Engineer: The target is the protein component of ribonuclease P from a Pseudomonadota bacterium: MGAPRRQRFDRSQRLLTAAAFDAVYKRRIRVVDDCFAVNGAPNDVGHARLGLSIGAKAVGNAVARNRVKRVVRESFRRIAPELGAIDVVVGARNGARTAHNAQLRESLDGLWRKIQKRCAVS

The starting design is an 87-residue minibinder: DEEMRRELREAERRAREAFTRFIDRIRRSPDPEAAAAKYLRKFYELIFELMTLLDDDEEIADEYDRLFDGLRERLSAAIEEILRESQ

Predicted structure:
């Protein structure tokens, strides 16, 4: 029977293969703001998946990197049922270095809507 | 822009160093097929990271895309050769 509504970031929700990353790279669908860049592509697996491309150098240090990654995963987990069958890869930009968690969440909320819209365009 | 071209050269250097390091690790692995899957994925993660750092100039972005398409193709070919030899 099902896990609680708040559940761990499942393996099925992660981009785990080079082929999946390559497919996103080749579609060239990208949205950005000061904190993040999001690349996306439609997929054949029927649900949203997340890849992370966040380097410590982009956000300061390892502690900062882990904070940013946690915010991204939590934001994705909440929106994933609405995103549909798309794969997304999230990279951090300089603005994420100094943004507190609420700013990061607001940024992601906007970018999820934009990438979904662009991936839905036939 | 001279500053952005310096960033592109540094990104190229990082990508080429990762290429060499990942191929070496695949060759040395007791399970080259599993290592190849792992390191090809890590190479794509690096590509996306570097692309994010360079994303402010369309001309630089196009040059970066050509570089990484070339490196990606060479990495895939090298991996196929390694796996063929390991059989």
């Amino acid at each position: 029977m099902g896990a609680p509504r708040r559940q761990r970031f499942d393996r099925s929700q992660r981009l785990l293969t080079a082929a999946a990353f390559d497919a996103v790279y080749k579609r060239r669908i990208r949205v950005v703001d000061d904190c993040f860049a999001v690349n996306g592509a439609p997929n054949d697996v029927g649900h949203a998946r997340l890849g992370l491309s966040i380097g410590a150098k982009a956000v300061g240090n390892a502690v900062a990197r882990n904070r940013v990654k946690r915010v991204v995963r939590e934001s994705f987990r909440r929106i994933a049922p609405e995103l549909g069958a798309i794969d997304v890869v999230v990279g951090a930009r300089n603005g994420a270095r100094t943004a507190h968690n609420a700013q990061l969440r607001e940024s992601l909320d906007g970018l999820w809507r934009k990438i979904q819209k662009r991936c839905a365009v036939s | 822009d001279e500053e952005m071209r310096r960033e592109l050269r540094e990104a190229e250097r990082r990508a080429r160093e990762a290429f060499t390091r990942f191929i070496d690790r695949i060759r040395r692995s007791p399970d080259p097929e599993a290592a190849a899957a792992k390191y090809l994925r890590k190479f794509y993660e690096l590509i996306f990271e570097l692309m994010t750092l360079l994303d402010d100039d369309e001309e630089i972005a196009d040059e970066y895309d050509r570089l990484f398409d070339g490196l990606r193709e060479r990495l895939s070919a090298a991996i196929e050769e390694i796996l063929r030899e390991s059989q």

Where do they meet?

Analyst: Every structure and effect here is computed, and none rests on a binding measurement. The binder's second and third helices lie against a target helix bearing Phe21, Asp22 and Tyr25. The site extends across neighbouring strands and loops, including the target's Arg28, Arg30, Ser53 and Arg93.

Engineer: The first step mutates the binder's phenylalanine 48 to proline. What happens?

Analyst: The design is predicted to bind much more weakly, with no reliable placement on the target. Phe48 rests against the target's Phe21, Val24, Tyr25, Asn39 and Val89. Proline probably leaves that largely nonpolar patch uncovered and may distort the second helix.

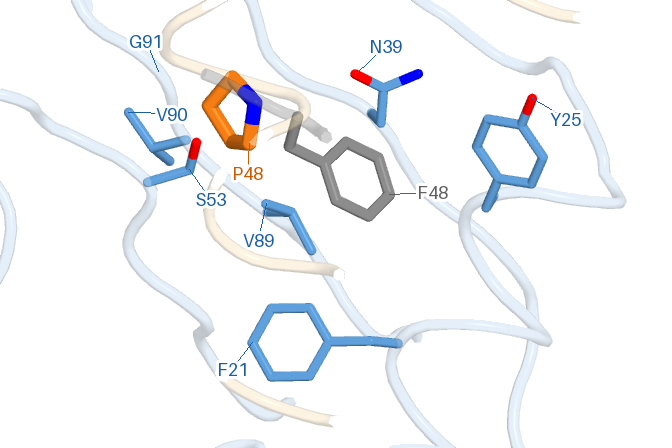
Phenylalanine 48 to proline near the target's Phe21, Tyr25 and Val89, with the old side chain gray, the new one orange and target residues blue. Dashes in these pictures mark polar contacts in a single prediction; a bond that most other predictions lack is treated as absent in the text.

Engineer: And tyrosine 44 to threonine?

Analyst: Predicted affinity falls sharply, and the pose becomes uncertain. Tyr44 touches the target's Phe21, Asp22 and Tyr25, and hydrogen-bonds to Asp22. Threonine keeps a hydroxyl but likely lacks the reach for either job.

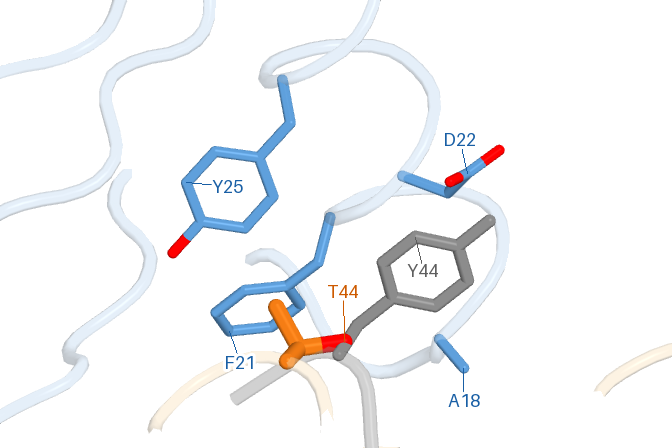
Tyrosine 44 to threonine, with the target's Ala18, Phe21, Asp22 and Tyr25.

Engineer: What about glutamate 49 to leucine with aspartate 56 to alanine?

Analyst: The modelled interaction gets far weaker, leaving no trustworthy pose. Glu49 has a backbone hydrogen bond with the target's Ser53, and Asp56 a salt bridge with its Arg93. Alanine cannot form that bridge, but either mutation could be responsible.

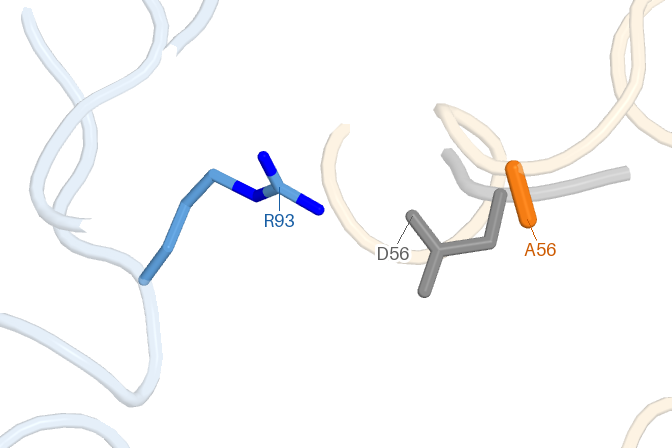
Aspartate 56 to alanine beside the target's Arg93.

Engineer: Suppose we change glutamate 45 to glutamine and glutamate 49 to glutamine.

Analyst: This pair is expected to enhance affinity, and the variant becomes the current lead. Gln45 stays against the target's Phe21 and hydrogen-bonds to the backbone of its Leu52, where Glu45 bonded with Ser53. Gln49 rests on Ser53 instead of bonding with it. Elsewhere, the target's Arg93 gains a backbone hydrogen bond with the binder's Thr52 and loses its bridge to Asp56. Neutral amides can donate hydrogen bonds and are easier to bury than carboxylates, which may suit this stretch.

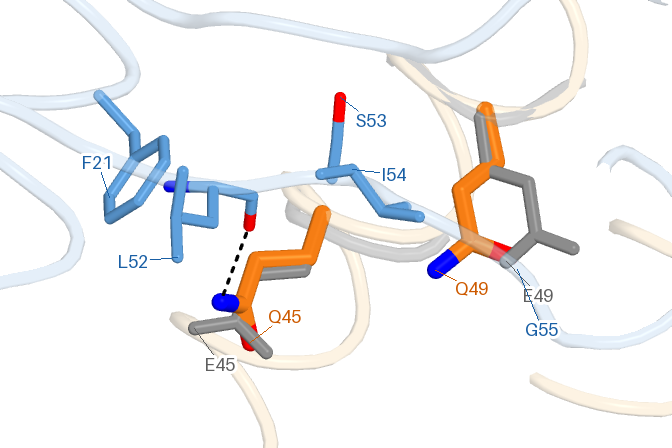
Glutamate 45 to glutamine and glutamate 49 to glutamine, with the target's Phe21, Leu52 and Ser53.

Engineer: How does that lead respond to arginine 14 to leucine plus arginine 72 to asparagine?

Analyst: It is predicted to bind much worse, with no dependable pose. Arg14 sits near the target's Lys57 and Arg72 near its Lys26, both like charges. However, Arg72 also bridges to the target's Asp22, and losing that may outweigh any relief from repulsion.

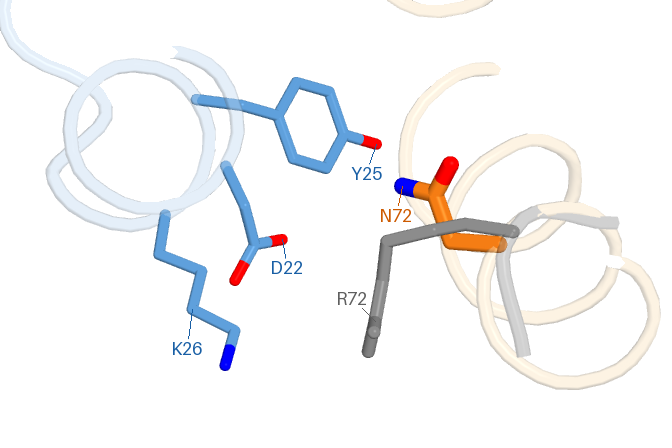
Arginine 72 to asparagine, with the target's Asp22, Tyr25 and Lys26.

Engineer: Take threonine 52 to glutamate with leucine 54 to isoleucine.

Analyst: Expect a large drop in affinity, with the binder's position in doubt. Thr52 fits against the target's Ala37 and Gly91, while the binder's Leu54 only grazes Arg30 and Arg93. A longer, charged side chain at 52 may be hard to accommodate, though isoleucine could contribute too.

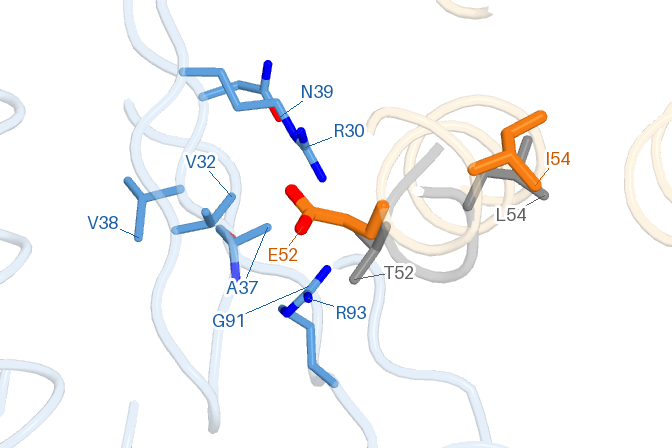
Threonine 52 to glutamate and leucine 54 to isoleucine, near the target's Ala37, Gly91 and Arg93.

Engineer: What do glutamine 49 to arginine and arginine 72 to lysine do?

Analyst: They are expected to reduce affinity greatly, and no convincing complex emerges. Gln49 lies against the target's Ser53, where arginine may be too bulky. Lysine keeps the charge at 72 but might not reproduce the bridge to the target's Asp22.

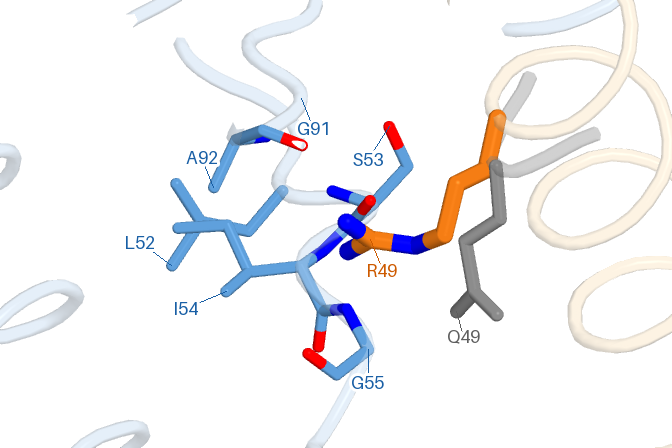
Glutamine 49 to arginine beside the target's Ser53, Ile54 and Gly55.

Engineer: And tyrosine 44 to leucine?

Analyst: Modelled binding is far weaker, without a settled pose. In the current lead, Tyr44 covers the target's Ala18, Phe21, Asp22 and Tyr25 and still bonds to Asp22. Together with the threonine result, this suggests that neither a short hydroxyl side chain nor plain hydrophobic bulk replaces tyrosine.

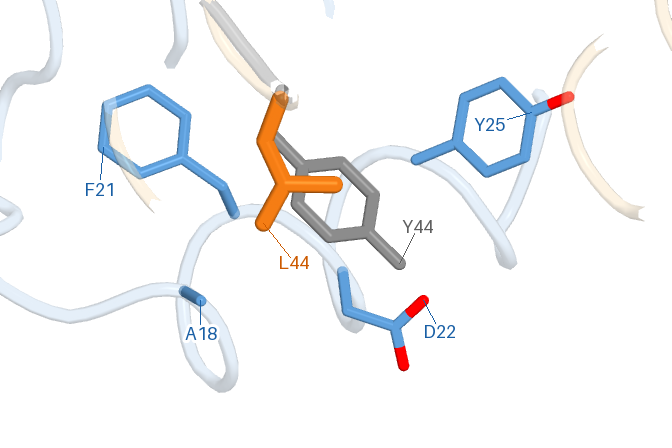
Tyrosine 44 to leucine, with the target's Ala18, Phe21, Asp22 and Tyr25.

Engineer: How about isoleucine 47 to leucine with phenylalanine 68 to arginine?

Analyst: The variant is predicted to bind much more weakly, and its placement is unclear. Both original residues lean on the target's Tyr25. Putting a charge into that nonpolar cluster seems the likelier problem, but the mutations are not separated.

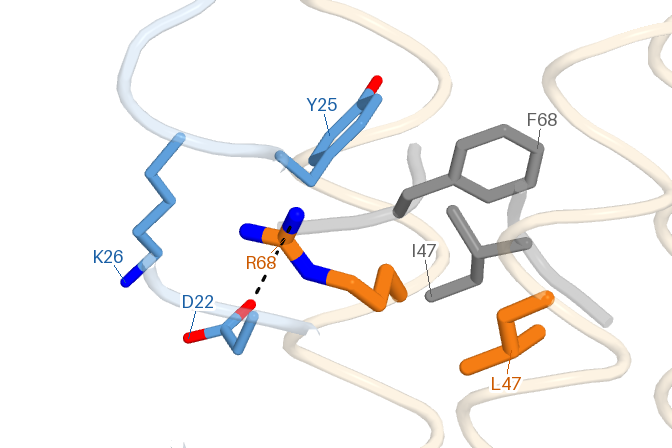
Isoleucine 47 to leucine and phenylalanine 68 to arginine, around the target's Tyr25.

Engineer: Consider leucine 40 to valine and phenylalanine 48 to valine.

Analyst: Computed affinity drops steeply, with no credible pose. Leu40 touches the target's Ala18, and Phe48 fills the patch around its Phe21 and Val89. Valine is smaller than both and less comfortable in a helix, so packing probably suffers.

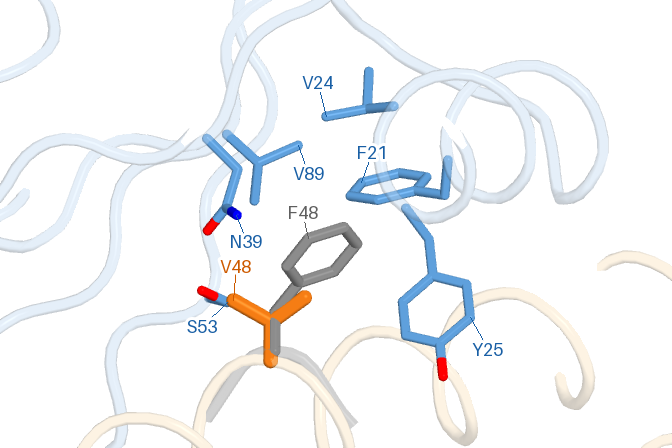
Phenylalanine 48 to valine, with the target's Phe21, Val24, Tyr25 and Val89.

Engineer: What about phenylalanine 48 to tyrosine?

Analyst: The modelled interaction gets much weaker, and the pose cannot be trusted. Only a hydroxyl is added, which suggests that the space among the target's Val24, Asn39 and Val89 lacks room or a suitable partner for it.

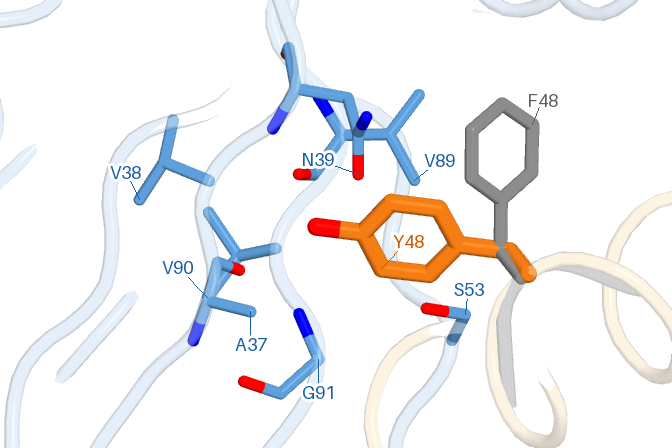
Phenylalanine 48 to tyrosine near the target's Asn39, Val89 and Gly91.

Engineer: And arginine 41 to lysine with tyrosine 64 to arginine?

Analyst: Binding is predicted to be far worse, with the arrangement unresolved. Arg41 hydrogen-bonds to the backbone of the target's Leu16 and lies along Ala18 and Phe21, contacts that lysine may not match. Tyr64 merely brushes the target's Tyr25, but could help support the binder's fold.

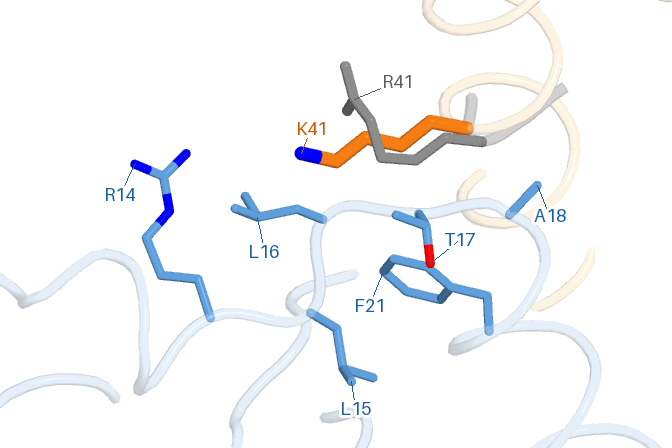
Arginine 41 to lysine, with the target's Leu16, Ala18 and Phe21.

Engineer: What follows from tyrosine 44 to phenylalanine with phenylalanine 48 to alanine?

Analyst: A large loss of affinity is expected, again without a reliable pose. Position 44 loses the hydroxyl that can bond to the target's Asp22, and 48 loses the ring against Phe21 and Tyr25. The hydroxyl's own worth therefore remains unknown.

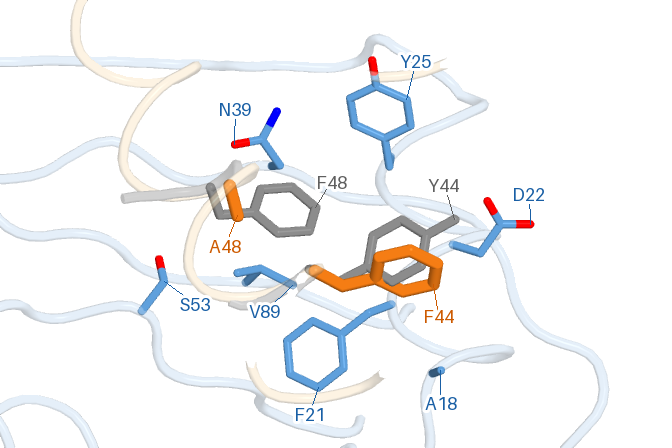
Tyrosine 44 to phenylalanine and phenylalanine 48 to alanine, with the target's Phe21, Asp22 and Tyr25.

Engineer: How does aspartate 65 to arginine fare?

Analyst: It is predicted to bind much more tightly, and becomes the current lead. Arg65 keeps the backbone hydrogen bond with the target's Tyr25 and still lies against Arg28, but a salt bridge to Arg28 gives way to neighbouring like charges. The binder's Gln49 also gains contact with the target's Ile54. These contacts do not readily explain so large a gain.

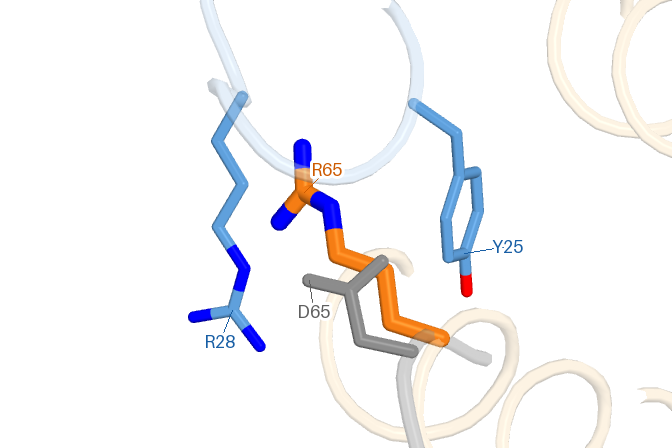
Aspartate 65 to arginine, with the target's Tyr25 and Arg28.

Engineer: Then alanine 37 to glutamate with threonine 52 to alanine?

Analyst: The modelled interaction gets stronger, so both mutations join the current lead. The binder's Ala37 has no steady contact, whereas Glu37 reaches the target's Thr17 and hydrogen-bonds to the backbone of Ala18. Ala52 touches less of the target than threonine, but keeps Gly91 and the backbone bond with Arg93. The binder's Asp56 gains a bridge to the target's Arg30. A new anchor, an easier fit or both could account for the gain.

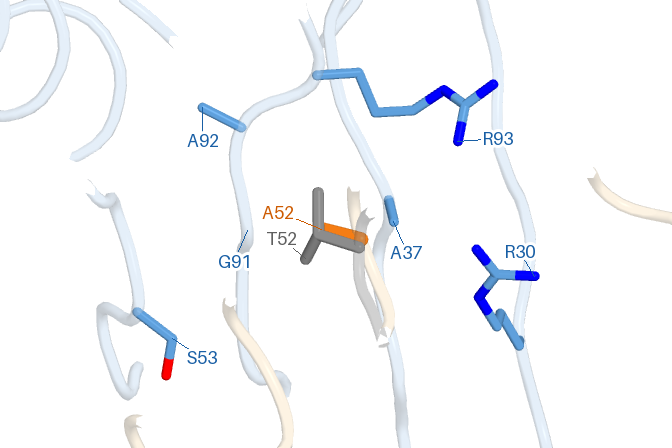
Threonine 52 to alanine, with the target's Ala37, Gly91 and Arg93.

Engineer: And arginine 65 to glutamine with serine 76 to lysine?

Analyst: The variant is predicted to bind better and takes over as the current lead. Gln65 hydrogen-bonds to the target's Arg28, removing the like-charge pairing but giving up the bond with Tyr25. Lys76 bridges to the target's Asp22, where serine made no lasting contact. The binder's Leu53 also meets the target's Lys57, though Arg14 comes near that same positive charge. Either mutation may help.

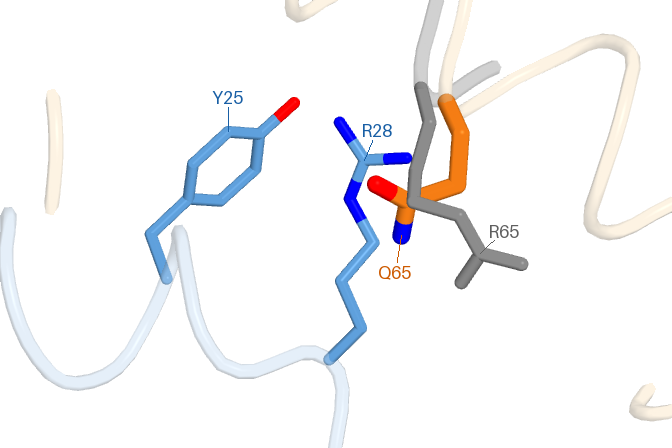
Arginine 65 to glutamine, with the target's Tyr25 and Arg28.

Engineer: Which design is best overall?

Analyst: This last lead, which has a confidently modelled interface and is predicted to bind far more tightly than the start. It carries Glu37, Gln45, Gln49, Ala52, Gln65 and Lys76: DEEMRRELREAERRAREAFTRFIDRIRRSPDPEAAAEKYLRKFYQLIFQLMALLDDDEEIADEYQRLFDGLRERLKAAIEEILRESQ

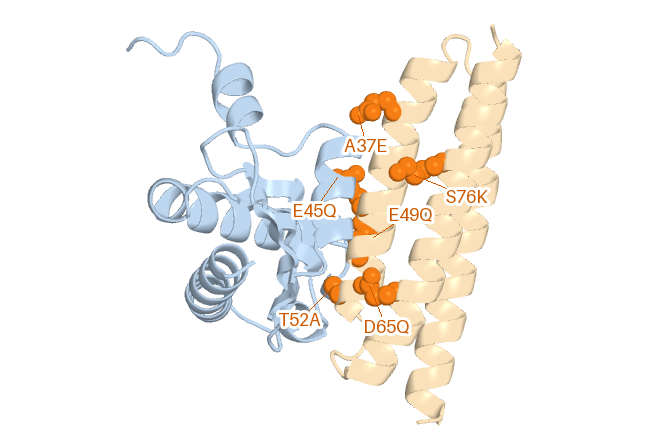
The final complex, with the target pale blue, the binder pale orange and side chains that differ from the start as orange spheres.

Engineer: So what does this target want from a binder?

Analyst: The predictions favor an aromatic centre, with the binder's Tyr44 and Phe48 against the target's Phe21 and Tyr25, flanked by nonpolar Leu40, Ile47 and Phe68. Around it, they favor Glu37 and Arg41 reaching the target's backbone, neutral amides at 45 and 49, and a small residue at 52. Arg72 and Lys76 complement the target's Asp22, and the binder's Asp56 pairs with Arg30. Position 65 does better with arginine than with aspartate, and ends as glutamine. Much of this rests on paired mutations, so individual contributions are uncertain.

The clearest things to avoid are shortening Tyr44 and replacing Phe48, even with tyrosine. More tentatively, the predictions disfavor leucine or arginine at 49, glutamate at 52, arginine at 68 and giving up Arg41 or Arg72.